Target, the inhibitor I9 domain of Arabidopsis thaliana subtilisin-like protease SBT3.18: VYVVYLGANRLKNAALASSHHLHLLSKVFTSKDDAEQSMLYSYNNGFLGFSAKLNSTQAASLAKLNQVITVFKSKSLKLH

Starting design, a 94-residue minibinder: QSKKEEKELMEILIYANEKRISRLENMLRNQADLMSKKARKFLKAVEQYRRDKAAGKYKTNQDKMKALDKIAKMRKEVLKELEERGYYELVAAQ

Co-folded model of the target and the binder:
Amino acid sequence: VYVVYLGANRLKNAALASSHHLHLLSKVFTSKDDAEQSMLYSYNNGFLGFSAKLNSTQAASLAKLNQVITVFKSKSLKLH
Amino acid sequence: QSKKEEKELMEILIYANEKRISRLENMLRNQADLMSKKARKFLKAVEQYRRDKAAGKYKTNQDKMKALDKIAKMRKEVLKELEERGYYELVAAQ
């Protein structure tokens, strides 16, 4: 599981946040259904970001996007 | 419960971003040939962040994250510049 951090600026509408996160995920999946199934949580309360089931290649691709500030692997070990 | 997890994640993100900007800072300070206008701007921003943090300027974690976001974007620009200049192994190490 990876966390994709998009910044501290929140979107006012949670539906807009989820839609935006899904749009970004779709860039690293061949199908929108697979992208939807990969998303675990969408963050828009304290910061903007999401967690998703990704492989390392997909995570590296997301990290190159201008909108993505940080991508890191998050398991039970995400507190390391 | 999910609010508690989000708070913990914010602290992890602050720590991770502080660590990443410090790593690039150390590399730039140790290798003079890497210096550029963008690198100097990045280093000045890191120094200012540390002064502001020490002075207690950031009242919330969100305020810290906003300041770090600006520096993180500068970091990405510096790394892109170094990659364009052929420093592939150094960029990959970041």
């Amino acid at each position: 599981v990876y966390v994709v951090y998009l910044g501290a600026n929140r979107l006012k509408n949670a539906a807009l946040a989820s839609s935006h996160h899904l749009h970004l995920l779709s860039k690293v999946f061949t199908s929108k259904d697979d992208a939807e199934q990969s998303m675990l949580y969408s963050y828009n309360n304290g910061f903007l970001g999401f967690s998703a089931k990704l492989n390392s290649t997909q995570a590296a691709s997301l990290a190159k996007l201008n909108q993505v500030i940080t991508v890191f692997k998050s398991k039970s070990l995400k507190l390391h | 419960q999910s609010k508690k997890e989000e708070k913990e994640l914010m602290e992890i993100l602050i720590y991770a971003n502080e660590k990443r900007i410090s790593r690039l800072e150390n590399m730039l300070r140790n290798q003079a040939d890497l210096m550029s206008k963008k690198a100097r701007k990045f280093l000045k921003a890191v120094e200012q962040y540390r002064r502001d943090k020490a002075a207690g300027k950031y009242k919330t974690n969100q305020d810290k994250m906003k300041a770090l976001d600006k520096i993180a974007k500068m970091r990405k620009e510096v790394l892109k510049e170094l990659e364009e200049r052929g420093y592939y192994e150094l960029v990959a190490a970041q």

The site comprises target strand residues Y5, Y43, I69, T70 and F72, the loops around A8 and N45 to F47, and backbone between A63 and V68. Binder helix 1 lays L9, M10, I12 and L13 over the target's aromatic rings, flanked by E6 and N17. Helix 3 contributes Q62, M65, K66, D69, K73 and K76. All structures and binding outcomes are computational predictions, not measurements. Each variant is built on the running best, initially the starting design, and substitutions always refer to the binder.

N17W and K76L together weaken the modelled interaction. Binder N17 hydrogen-bonds to target T70, whereas tryptophan only rests against I69 and T70. Binder K76 donates hydrogen bonds to the backbone of target A63, L65 and V68, and leucine finds no lasting contact there. Both positions give up polar interactions, so the pair does not show how the cost is shared.

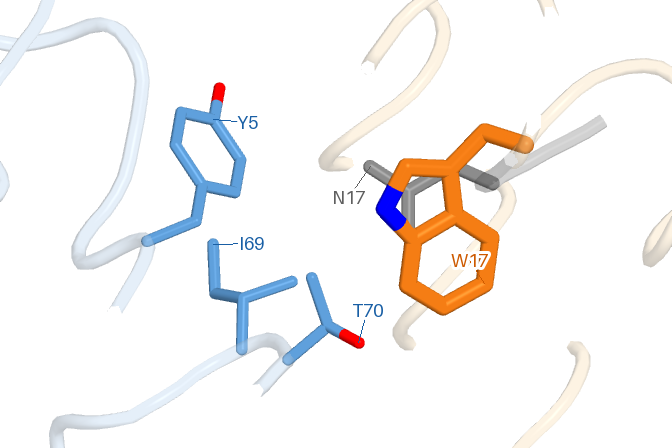
N17W beside target Y5, I69 and T70, with the old side chain gray, the new one orange and target residues blue. In every panel, a dashed line is a polar contact in that particular model; the discussion ignores those that don't recur across predictions.

With L13M and K66H, the modelled interaction is probably weaker. Methionine meets the same target rings as leucine (Y5, F47 and F72), and histidine stays against target A8 as lysine does. Since the partners are unchanged, the contacts offer no clear explanation.

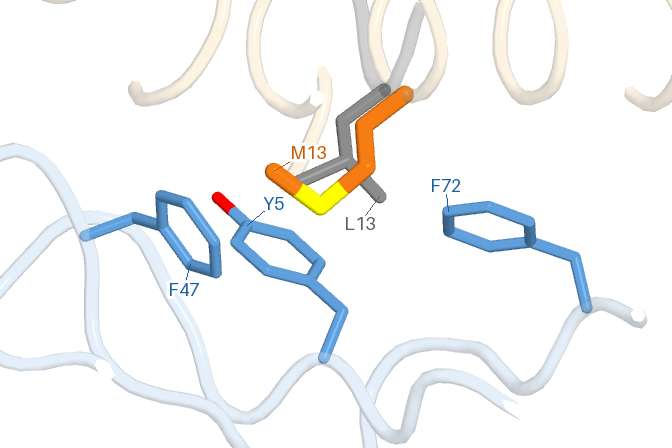
L13M among target Y5, F47 and F72.

Combining M10Q with D69R makes the modelled interaction far weaker. In the running best, binder M10 covers target G46 and F47, while binder D69 hydrogen-bonds to target Y5 and the A8 backbone. The variant cannot be placed reliably on the target. A long cation may be a poor replacement for the short carboxylate, but the loss of nonpolar surface at position 10 could also contribute.

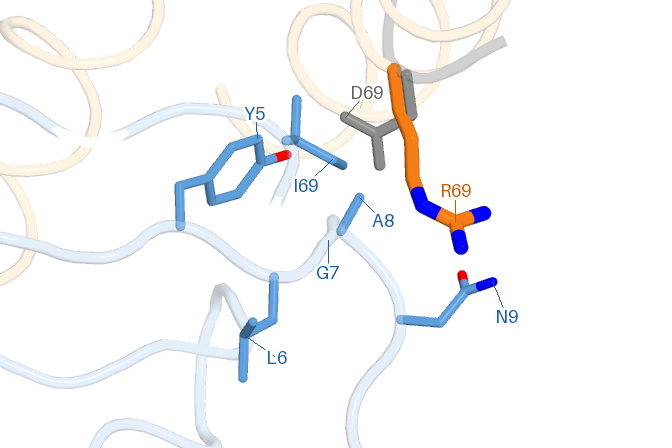
D69R with target Y5, A8 and I69.

M10Y alone gives a weaker modelled interaction. Tyrosine retains methionine's contacts with target G46 and F47 and adds a hydrogen bond to the G46 backbone. However, binder E6 leaves target Y43, and binder Q62 loses its bond to the target A8 backbone. The rigid ring may fit this loop only at its neighbours' expense.

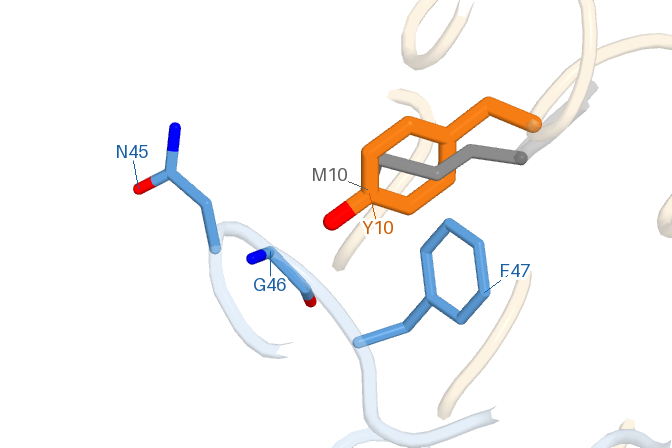
M10Y next to target N45, G46 and F47.

The modelled interaction gets weaker when E6S is paired with L9F. Binder E6 lies along target Y43, N45 and F47, whereas the shorter serine only bonds to the N45 backbone. Phenylalanine keeps leucine's partners, target Y43 and F47, and also reaches L79. Reduced coverage at position 6 may outweigh that addition, although neither substitution is tested separately.

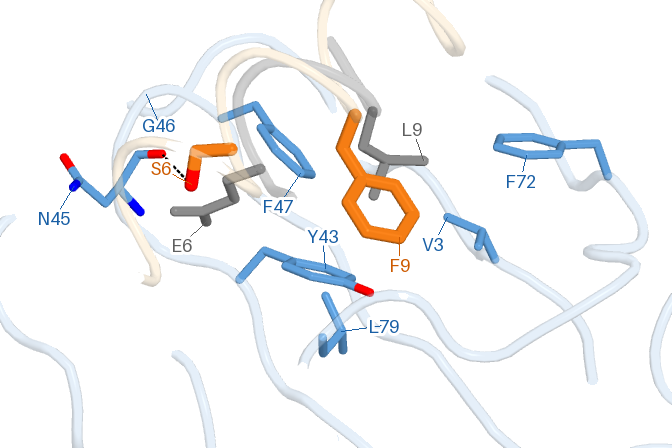
E6S and L9F with target Y43, N45, F47 and L79.

I12M with K66L leaves the modelled interaction essentially unchanged. Methionine takes over the contact with target F72, and leucine the one with target A8. Both positions appear to tolerate these nonpolar replacements, and new hydrogen bonds elsewhere bring no evident benefit. The starting design remains the running best.

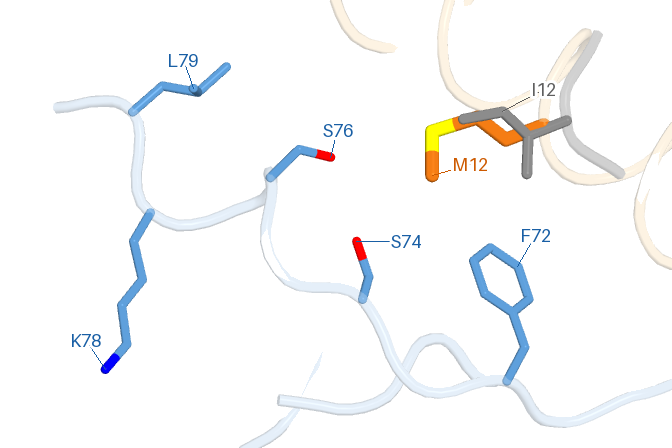
I12M near target F72, S74 and S76.

E6V and Q62F lower the strength of the modelled interaction. Valine touches target N45 but misses Y43 and F47, which glutamate reaches. Phenylalanine sits against target A8 and G46, yet cannot reproduce glutamine's hydrogen bond to the A8 backbone. Either exchange of a polar side chain for a hydrophobic one could be responsible.

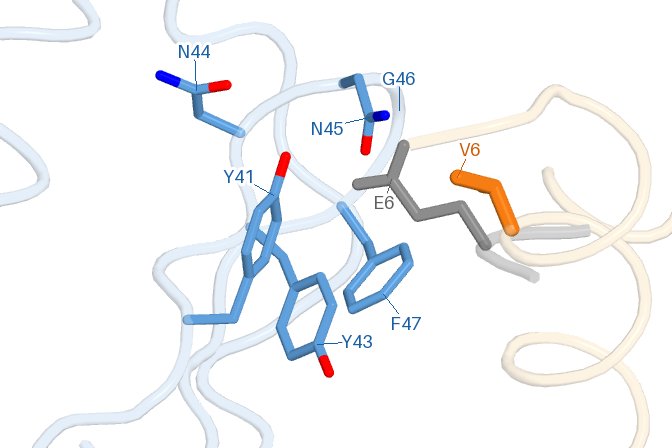
E6V alongside target Y43, N45 and F47.

For N17H, the modelled interaction is weaker. Asparagine's hydrogen bond to target T70 gives way to ring contacts with Y5 and T70, and binder M10 and M65 both lose touch with target F47. This suggests that a compact amide suits the position better than a ring, consistent with the variant containing N17W.

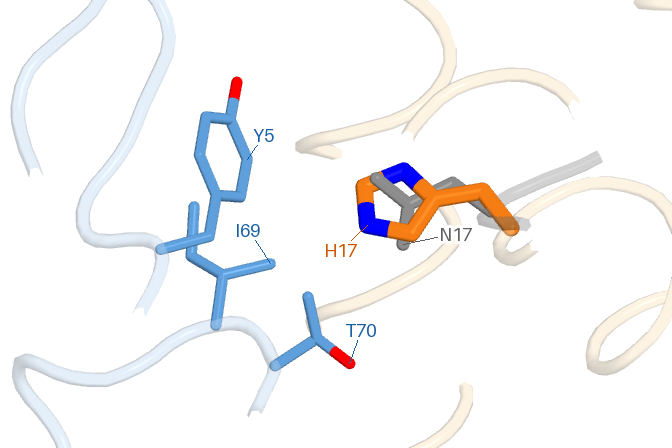
N17H with target Y5, I69 and T70.

K3Q and I12E make the modelled interaction slightly stronger, and both are carried forward. Isoleucine contacts only target F72. Glutamate keeps that contact and hydrogen-bonds to the target's S74 and S76 side chains and K75 and S76 backbone, where hydroxyl and amide groups suit a carboxylate. Binder K3 only grazes target N45, and glutamine there has no persistent partner. Position 12 is thus the likelier source of the gain, though the pair cannot establish this.

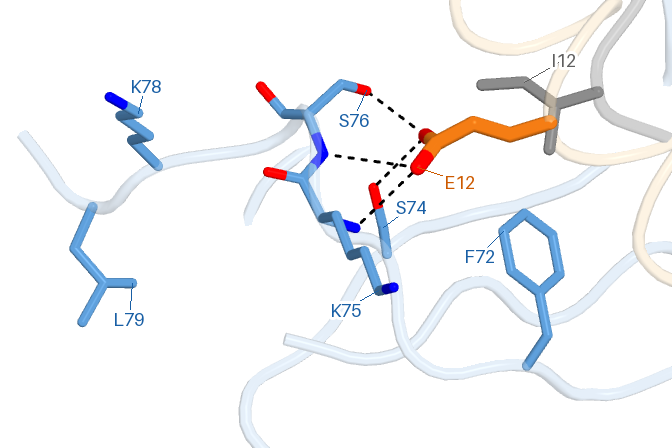
I12E beside target F72, S74, K75 and S76.

E12H weakens the modelled interaction relative to the new running best. Histidine remains on target F72 but makes none of glutamate's hydrogen bonds to S74, K75 and S76. Because binder Q3 is retained, this comparison isolates position 12 and suggests that glutamate's reach toward the polar segment is useful.

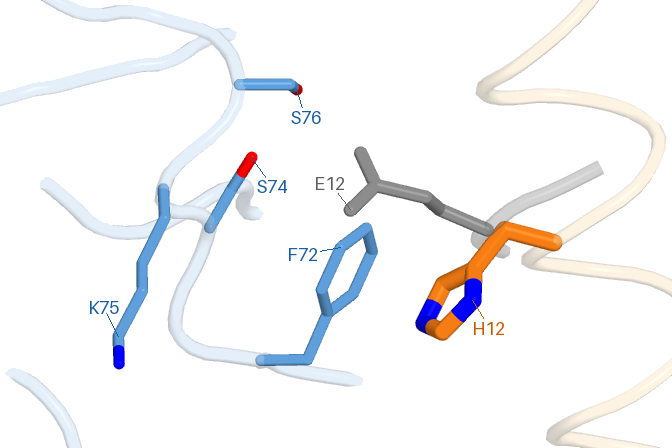
E12H beside target F72, S74, K75 and S76.

On its own, K76L yields a weaker modelled interaction. Lysine's bonds to the backbone of target A63, L65 and V68 disappear, along with its contact with I69, and leucine supplies nothing stable in their place. Carbonyls exposed near the end of a helix are natural partners for an ammonium group, which probably explains the preference for lysine.

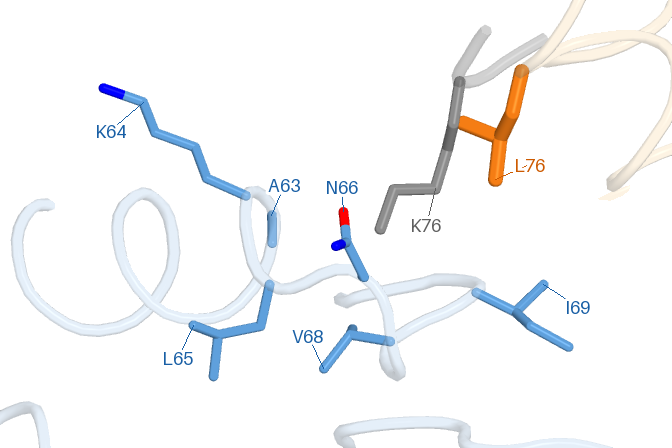
K76L with target A63, L65, V68 and I69.

When M10F is introduced, the modelled interaction loses strength. Methionine contacts target F47 in the running best, and phenylalanine covers both G46 and F47, but binder E6 comes away from F47. Together with M10Y, this points to aromatic bulk as the difficulty, with or without a hydroxyl.

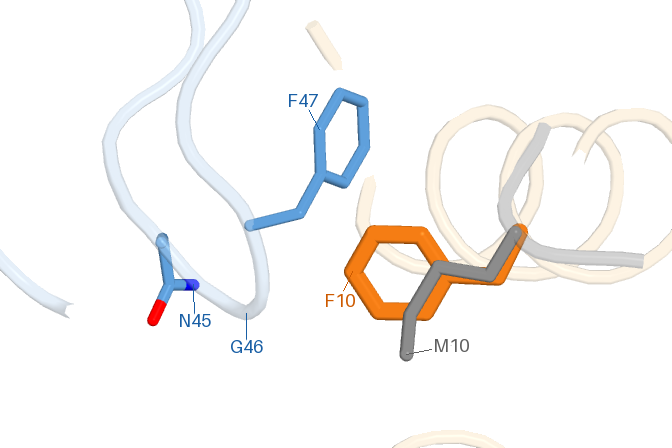
M10F next to target N45, G46 and F47.

L13Y together with Q62V weakens the modelled interaction. Tyrosine adds target T70 to leucine's partners Y5, F47 and F72, while neighbouring binder E12 loses its F72 contact and some hydrogen bonds. Valine touches target G46 but forfeits glutamine's bond to the A8 backbone. Crowding at position 13 and the missing amide at position 62 are both plausible causes.

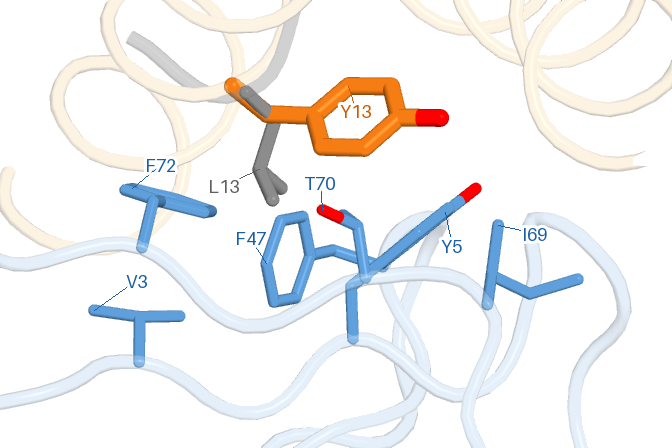
L13Y among target Y5, F47, T70 and F72.

The variant carrying Q62R and K76E has a weaker modelled interaction. Arginine preserves the bond to the target A8 backbone but brings its positive charge close to target R10. Glutamate cannot donate hydrogen bonds to the carbonyls that binder K76 engages, and it holds no regular contact. That loss may be sufficient, given K76L, with charge repulsion a possible further cost.

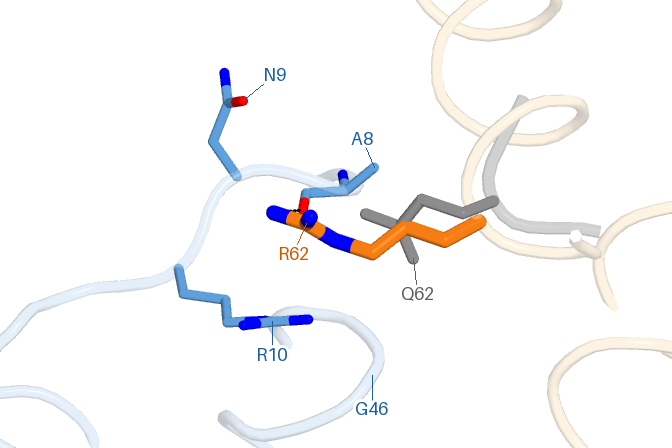
Q62R near target A8, R10 and G46.

With K66M and K76F, the modelled interaction gets weaker. Methionine only brushes target A8, where lysine sits more closely. Phenylalanine makes a glancing contact with target N66 in place of the bonds to A63, L65 and V68. An aromatic ring seems no better matched to this polar backbone than leucine, although K66M may share the cost.

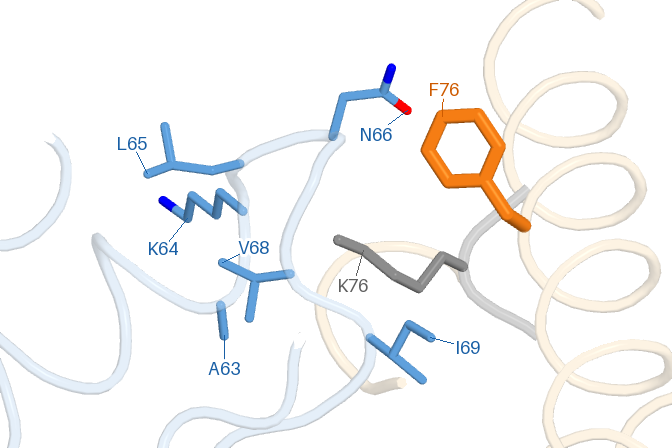
K76F with target A63, L65, N66 and V68.

Q62L by itself weakens the modelled interaction. Leucine lies against target A8 without glutamine's backbone hydrogen bond, and binder E6 and L9 both lose contact with target F47. As the two side chains are similar in size, the amide is probably what matters, in keeping with the variants containing Q62F and Q62V.

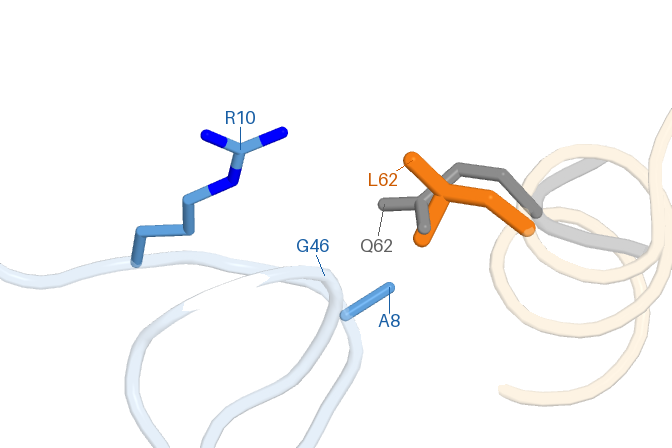
Q62L near target A8, R10 and G46.

A16Q strengthens the modelled interaction and joins the running best. Alanine and glutamine both contact target F72, though the longer side chain may cover more of the ring, and binder R20 now leans on target T70. Meanwhile, binder E12 loses hydrogen bonds to target S74, K75 and S76, so those bonds appear dispensable in this setting. The contacts explain the gain only in part.

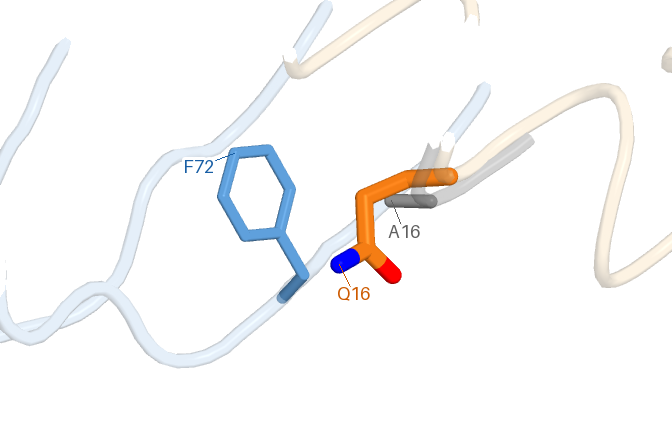
A16Q beside target F72.

With L13I, the modelled interaction becomes stronger, and the substitution is kept. Both isomers touch target Y5, F47 and F72, so no new partner accounts for the difference. Isoleucine branches closer to the backbone and may fit between these rings more snugly than leucine, flexible methionine or bulky tyrosine.

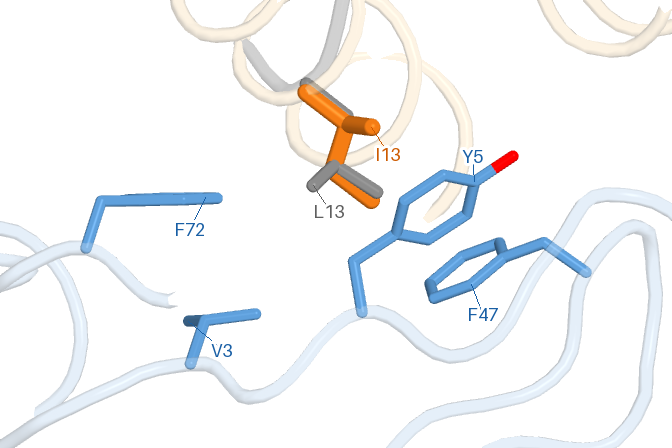
L13I among target V3, Y5, F47 and F72.

The best design overall carries K3Q, I12E, L13I and A16Q. Its modelled interaction is far stronger than that of the starting design, and its interface is predicted with confidence.

Final design: QSQKEEKELMEEIIYQNEKRISRLENMLRNQADLMSKKARKFLKAVEQYRRDKAAGKYKTNQDKMKALDKIAKMRKEVLKELEERGYYELVAAQ

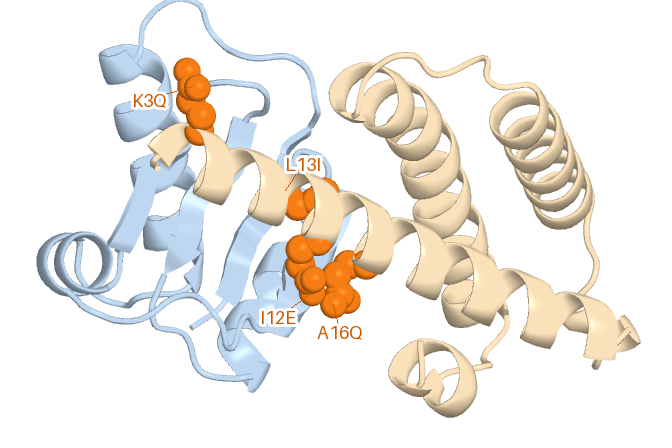
The whole final complex, with the target pale blue, the binder pale orange and side chains that differ from the start as orange spheres.

Against this target, the predictions favor nonpolar side chains of moderate size over the aromatic surface formed by target Y5, Y43, F47 and F72. Binder L9, M10, I13 and M65 provide this core, with isoleucine preferred to leucine at position 13 and methionine to aromatic rings at position 10. Beside target F72, binder position 16 does better with glutamine than alanine, and position 12 with glutamate than histidine, although the hydrogen bonds of E12 do not persist in the final model.

Around the core, the predictions favor polar groups matched to the target's backbone, most clearly lysine at binder position 76 for target A63, L65 and V68, and glutamine at position 62 for target A8 and G46. Binder D69 bonds to target Y5 and A8, and binder E6 to target N45, but the case for keeping them rests on paired substitutions. Binder R20 bonds to the target V71 backbone and binder E83 forms a salt bridge with target K64; neither is varied.

The changes to avoid, by these predictions, are rings at binder positions 10 and 17, hydrophobic replacements for Q62 or K76, and probably charge reversals at positions 69 and 76. Additional contacts alone are a poor guide, since several variants gain them while the modelled interaction weakens.